# Fitting a minibinder to tRNA(Ile)-lysidine synthase, swap by swap

The target is an archaeal tRNA(Ile)-lysidine synthase, or possibly one domain of it. The site combines an exposed helix face with neighboring loops and several charged side chains.

Target sequence: MDHLKRDALKRSIAEKERLLVAFSGGVDSSLLAKLAHDVLGDNAECILLDSETLPQSELQYAQNLARSLDLNFRIIKYSIFDFKPFLENTADRCYYCRKRSAQLLKSLAAEKGISCIADGVNLSDCSDFRPGIQASNEEGIWHPFLEAKISKQEIRDMAKAMGLAFYCKPSYACLSTRIPYGERITKESLVLVERSEDILKRMGFGQLRVRAHGQMARIEIPDQDMERAFGCREAIVRELKDAGFKYVTLDLEGFRSGSMNEVL

Starting binder, 88 residues: GELSPEEREERREEAAEQAREMIRRAQEGLRELLDAGADEETLFAYFFKSLQGLALFMDDRGVDEDEAQEIAAELQQFANQVAEEARR

Modelled complex:
């Protein structure tokens, strides 16, 4: 990690004097929040926007991480269902989600008299077209890692050097990813998916996804769990039908990120 | 001397297996804390300390990033369950 980049980043943060930090509990935003806290103390206000697409387990993780880092942290609840373009669940849903989030942060910053809002967008995010980054730029969100030309790997390395445990945390995928593109997102579908995943986790399945195809659950679990899942299939079927599915299936290809994209 | 591709892969697989044993021991520690009446903040403090040690081990031994993330997620999921029980 280049000490000059870290020092330049810290000076940029200090110049803001007060900062709202978009905090998700992910690696990038957590490092940003910690650095901002080290420089600005409580004048770095970390905001987690809590909507229906955020799994409760990720909210719990983020809250406890913020406590362990002694951050000035606040949860702001809102409903994504007030933002109709998101509900169509097109391939552009991340743009709409990020746009709504940025607008909410802007409103909060204005109420508090804070002129600067930062997020954890980094140099590596800009190697691909990212509609969410476009949305945040339109709302004037500051990207300090990008400004300092800090890559994803450099973020991990800096967190590691600072003794911060979260650098190995996987990205979570919001609950909307369990719904096929083009199928409308509803509160009922998000609750059904989260409840179904929680049921399977309590049965001892660690890494998993429940993809909801209308009334059908398509369960993705790692190869090493397949025999156990088949052995307790009656309980799995009973619990997921009780949760609200009519059909319960096991995806023989197993756990994989982005499986909904396979139909595109 | 550099190990062969096959020898490197075998060593990474052994490290991942050892990392999963580290998870089992951390899970036992979390259960012991729960049984002793620890609150959610204490349970997560233990989890973050365990996660730090696990992450450093997996990184040092070259565990594949995707596999390391899967392993870390397993420990996180268990910590969430134990913390939920503590809130009751």
């Amino acid at each position: 990690m280049d000490h000059l980049k870290r020092d330049a980043l810290k000076r940029s943060i200090a110049e803001k004097e007060r900062l709202l930090v978009a905090f998700s509990g992910g690696v990038d935003s957590s490092l940003l929040a910690k650095l901002a806290h080290d420089v600005l103390g409580d004048n770095a206000e970390c905001i987690l926007l809590d909507s229906e697409t955020l799994p409760q387990s990720e909210l719990q993780y983020a809250q406890n991480l913020a406590r362990s880092l002694d951050l000035n942290f606040r949860i702001i609840k809102y409903s994504i269902f007030d933002f109709k373009p998101f509900l169509e669940n097109t391939a552009d849903r991340c743009y709409y989600c990020r746009k709504r989030s940025a607008q909410l942060l802007k409103s909060l910053a204005a109420e508090k008299g804070i002129s600067c809002i930062a997020d954890g967008v980094n140099l590596s995010d800009c190697s691909d077209f990212r509609p969410g980054i476009q949305a945040s730029n339109e709302e004037g969100i500051w990207h300090p890692f990008l400004e300092a030309k800090i890559s994803k790997q450099e973020i991990r390395d800096m967190a590691k050097a600072m003794g911060l445990a979260f650098y190995c945390k996987p990205s979570y995928a919001c609950l909307s990813t369990r719904i096929p593109y083009g199928e409308r997102i509803t509160k009922e579908s998000l609750v059904l998916v989260e409840r179904s995943e929680d049921i399977l986790k309590r049965m001892g399945f660690g890494q998993l996804r429940v993809r909801a195809h209308g009334q059908m659950a398509r369960i993705e679990i790692p190869d090493q769990d397949m025999e156990r899942a088949f052995g307790c299939r009656e309980a799995i079927v009973r619990e997921l039908k009780d949760a609200g599915f009519k059909y319960v299936t096991l995806d023989l290809e197993g756990f994989r990120s982005g499986s909904m994209n396979e139909v595109l | 001397g550099e190990l062969s591709p096959e020898e490197r892969e075998e060593r990474r697989e052994e490290a991942a297996e050892q990392a999963r044993e580290m998870i089992r021991r951390a899970q036992e520690g979390l259960r012991e804390l729960l049984d002793a009446g620890a609150d959610e903040e204490t349970l997560f403090a233990y989890f973050f300390k365990s996660l730090q040690g696990l992450a450093l081990f997996m990184d040092d031994r070259g565990v594949d990033e995707d596999e390391a993330q899967e392993i870390a997620a397993e420990l996180q999921q268990f910590a969430n369950q134990v913390a939920e029980e503590a809130r009751r």

The binder's second and third helices meet the site around the target's Y61, N64, C168 and K201. Every structure and outcome here is computed, not measured in a lab. Each candidate is built on and compared with the parent, the best design so far.

## 1. F48R and E70V

Under F48R and E70V, predicted affinity drops sharply. The parent's F48, on helix 2, rests against the target's Y61, N64, L65 and S68, while E70, on helix 3, only grazes target Q207. The candidate has no reliable pose. A charged arginine may suit that largely nonpolar patch poorly, though the paired swaps leave the cause open.

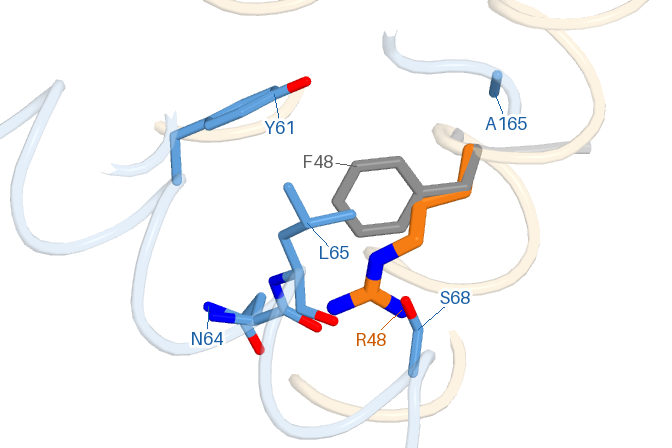
F48R, overlaid on the parent's pose near target Y61, N64 and L65, with the old side chain gray, the new one orange and target residues blue. Only one of the repeated predictions is pictured each time, with dashes for its possible hydrogen bonds; the discussion ignores those that don't recur across predictions.

## 2. E40D and F44L

E40D with F44L probably impairs binding severely. Both original helix 2 residues touch the target's N64, and E40 also forms a salt bridge with target R67. Each swap shrinks a side chain, but with no dependable placement for the candidate, the new contacts are unknown.

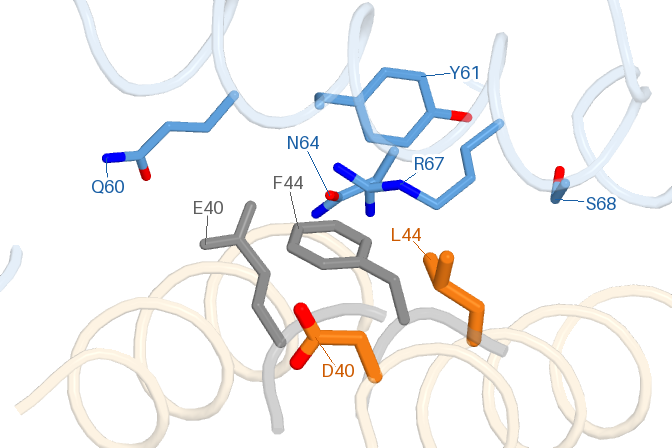
E40D and F44L near target Q60, N64 and R67.

## 3. F48I and E65S

For F48I with E65S, the prediction is much weaker binding. I48 touches only the target's A165, and the binder's F44 takes up contacts with target Y61, L65 and S68. On helix 3, S65 loses glutamate's faint contact with target R156. Position 48 may need a broad ring beyond mere hydrophobicity, although E65S could contribute.

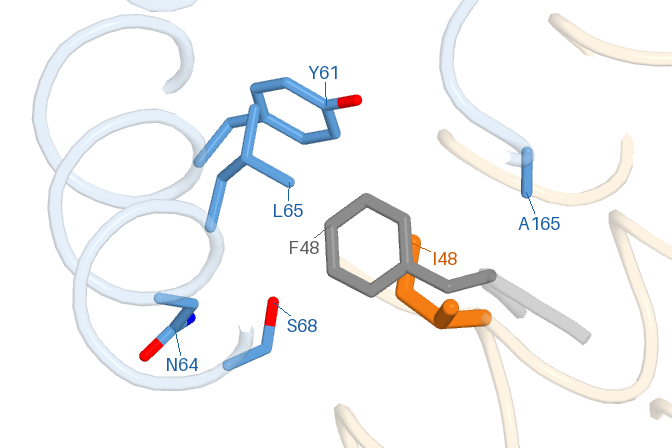
F48I near target Y61, L65 and A165.

## 4. Q76N and R87G

Once Q76N and R87G are introduced, the binder is predicted to be far weaker. The parent's Q76 leans on target Y61 and hydrogen-bonds to target K169, while R87 brushes target Q60. The candidate cannot be placed with confidence. Asparagine may be too short, or glycine may loosen the end of helix 3.

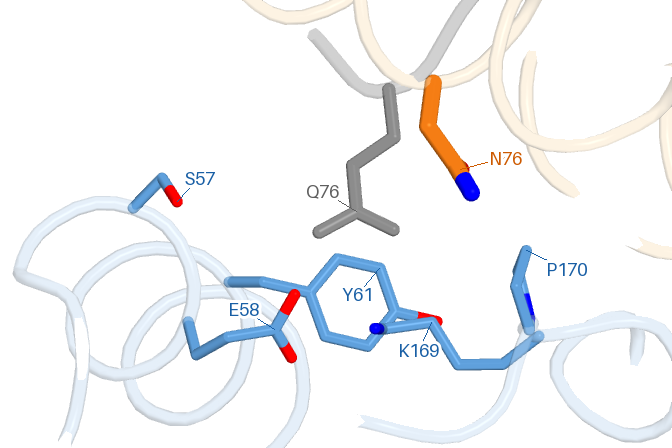
Q76N near target Y61 and K169.

## 5. E40Y

Modeling suggests that E40Y costs the binder much of its affinity. Glutamate's links to target N64 and R67 have no clear replacement, since no trustworthy pose emerges. A bulky ring may fit badly at this polar spot.

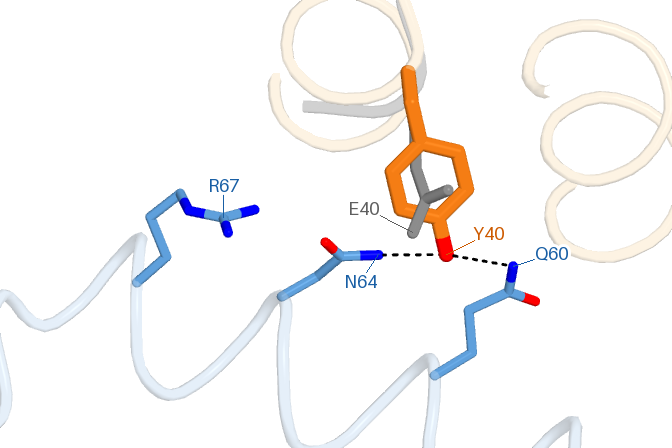
E40Y near target Q60, N64 and R67.

## 6. Q76E

Against the target, the Q76E form is predicted to outperform the parent. Glutamate keeps glutamine's length and its contact with target Y61, while the hydrogen bond to target K169 becomes a salt bridge. That attraction apparently outweighs the nearby negative charge of target E58. The binder's E65 also pairs with target R156. This candidate becomes the parent.

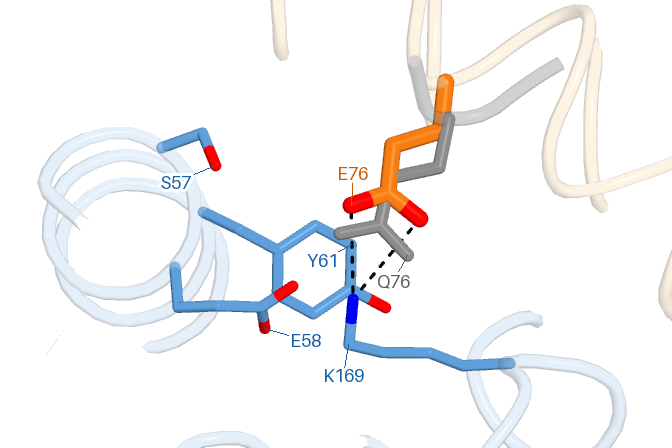
Q76E near target E58, Y61 and K169.

## 7. L56P and Q77N

Under L56P and Q77N, predicted affinity rises sharply. Position 56, on helix 2, hardly meets target Y167 before or after. On helix 3, N77 keeps glutamine's contact with target K201 and adds hydrogen bonds to the backbone of target F205 and G206. The binder's D60 also gains a salt bridge with target K160.

The shorter amide seems well matched to that loop, but proline could help by reshaping the binder. Both swaps carry forward.

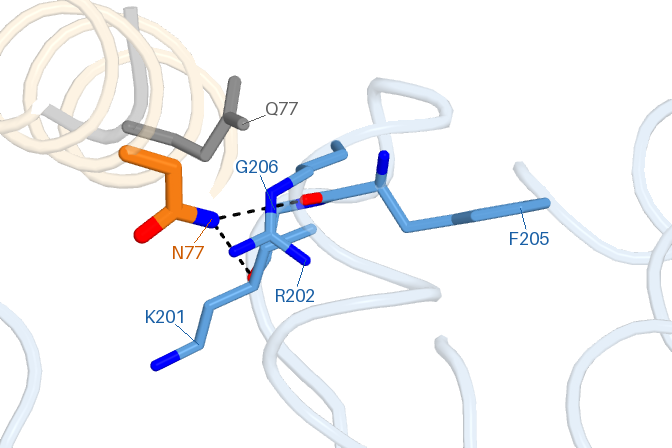
Q77N near target K201, F205 and G206.

## 8. F44S

F44S probably impairs binding a great deal. Serine still touches the target's N64, as phenylalanine did, but the binder's E40 loses its hydrogen bond to that residue. The contacts change too little to explain so large a loss, though the ring may supply bulk that supports this part of the interface.

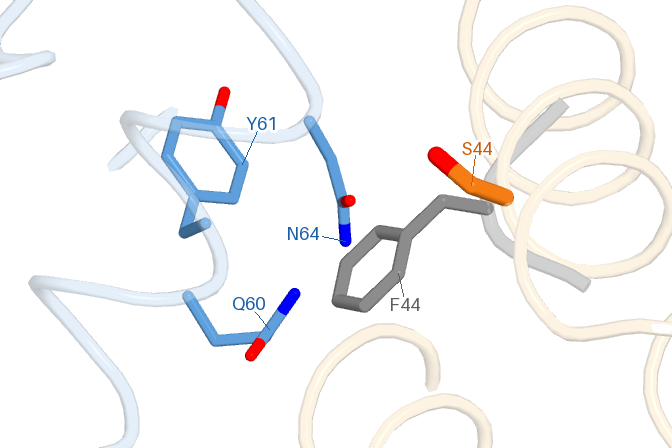
F44S near target Q60, Y61 and N64.

## 9. E70N and N80Y

For E70N with N80Y, both on helix 3, the prediction is improved binding. The parent's E70 hydrogen-bonds to the target's G206 and Q207 backbone but sits near the like-charged target D225. Neutral N70 still bonds to Q207, now hydrogen-bonds to D225 and touches target P222.

Meanwhile, N80 only skims target S57, whereas Y80 lies across the target's Q56, S57 and Q60. Less repulsion and more packing could both help, and both swaps stay.

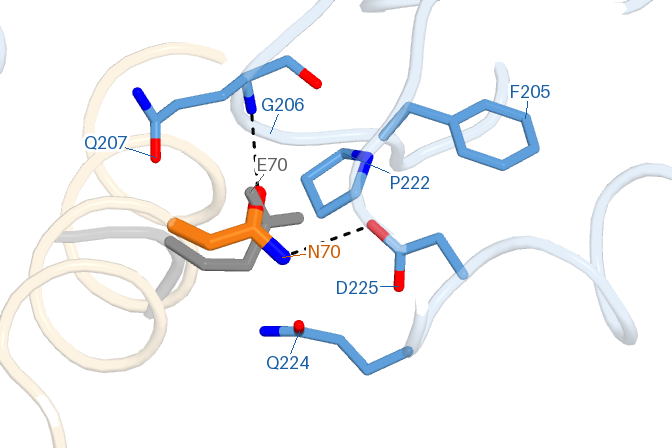
E70N near target Q207, P222 and D225.

## 10. Y80N

Once Y80N is introduced, the binder is expected to bind more weakly. Asparagine touches target Q60 but gives up Q56 and S57. Because this reverses just one of the previous swaps, it shows that tyrosine contributes to the predicted gain, probably by covering more of the target helix. The parent keeps Y80.

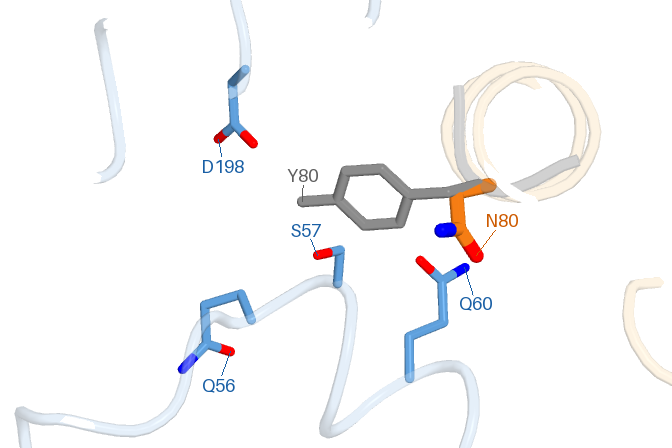
Y80N near target Q56, S57 and Q60.

## 11. E40S and N70T

Modeling suggests that the binder roughly retains its affinity with E40S and N70T. S40 loses the salt bridge to target R67 and scarcely reaches target N64. T70 hydrogen-bonds to target Q207 but lets go of P222 and D225. Those lost contacts look dispensable here, which suggests that E40Y suffers from bulk more than from lost charge. Neither swap is kept.

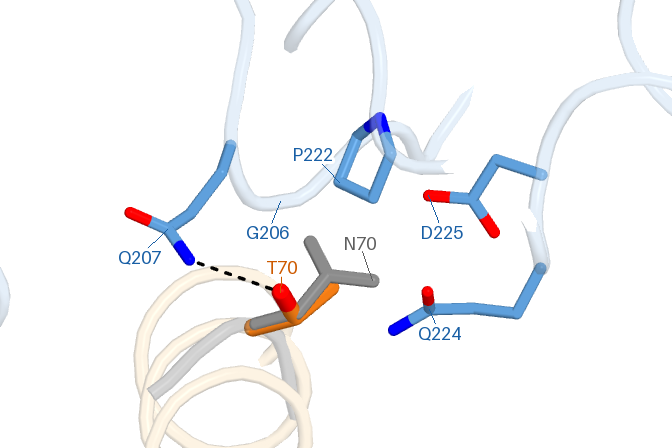
N70T near target Q207, P222 and D225.

## 12. F48D and N77V

Against the target, the F48D and N77V form is predicted to perform far worse than the parent, and it has no convincing pose. Aspartate puts a charge where the ring met target Y61 and L65. Valine's side chain cannot make asparagine's hydrogen bonds to the target's F205 and G206 backbone. Either could explain the loss.

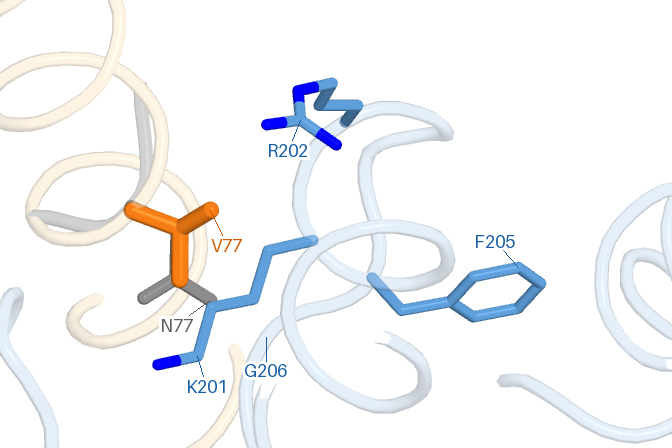
N77V, overlaid on the parent's pose near target K201, F205 and G206.

## 13. Q69E

Under Q69E, predicted affinity holds about steady. This helix 3 position still touches target P170 and gains a salt bridge with target R156. The binder's D59 and E65 already pair with that arginine, so another partner may add little. The parent stays.

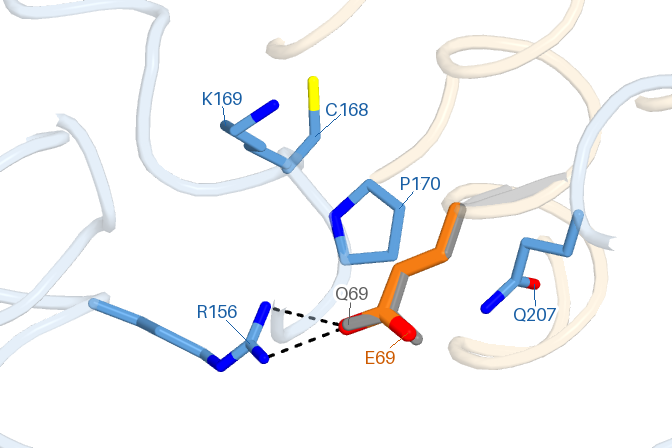
Q69E near target R156 and P170.

## 14. A73L

A73L probably makes little difference to binding. On helix 3, leucine extends alanine's contact with target G206 to Q207, while the binder's F48 loses target S68 and its A55 loses target A165. These changes may cancel out, and the swap is not kept.

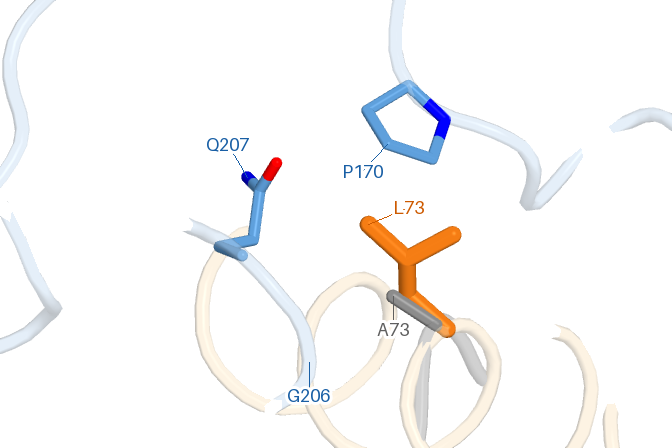
A73L near target G206 and Q207.

## What the target wants

The best design comes from candidate 9 and carries L56P, E70N, Q76E, Q77N and N80Y. It has a confidently modeled interface and is predicted to bind far better than the start.

Final sequence: GELSPEEREERREEAAEQAREMIRRAQEGLRELLDAGADEETLFAYFFKSLQGLAPFMDDRGVDEDEAQNIAAELENFAYQVAEEARR

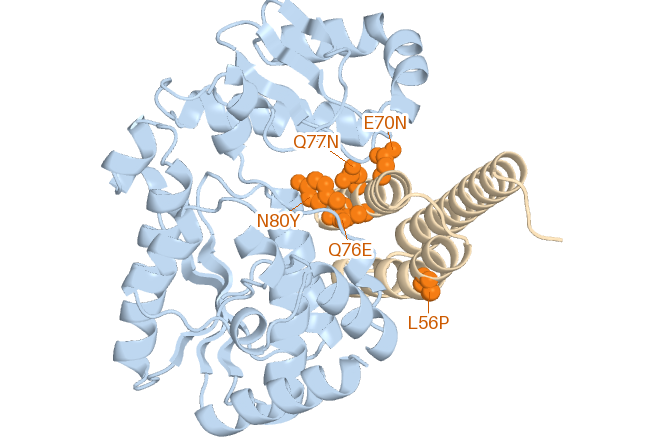
The final complex, with the target pale blue, the binder pale orange and side chains that differ from the start as orange spheres.

On the binder's helix 2, the predictions favor aromatic residues against the target helix bearing Y61 and N64. F44 has direct support, and every candidate replacing F48 fares much worse, though always alongside another swap. Acidic D59 and D60 meet target K160, but neither is varied.

On helix 3, they favor glutamate at 76 for target K169 and a broad ring at 80 for target Q56, S57 and Q60. A short amide at 77, arriving together with P56, appears to suit the target's F205 and G206 backbone. Position 70 accepts a small, neutral, polar residue near target D225.

The predictions argue against tyrosine at binder position 40, shrinking 44 or 80 and, less certainly, charge at 48. Extra charge at 69 or bulk at 73 adds contacts without a clear predicted benefit.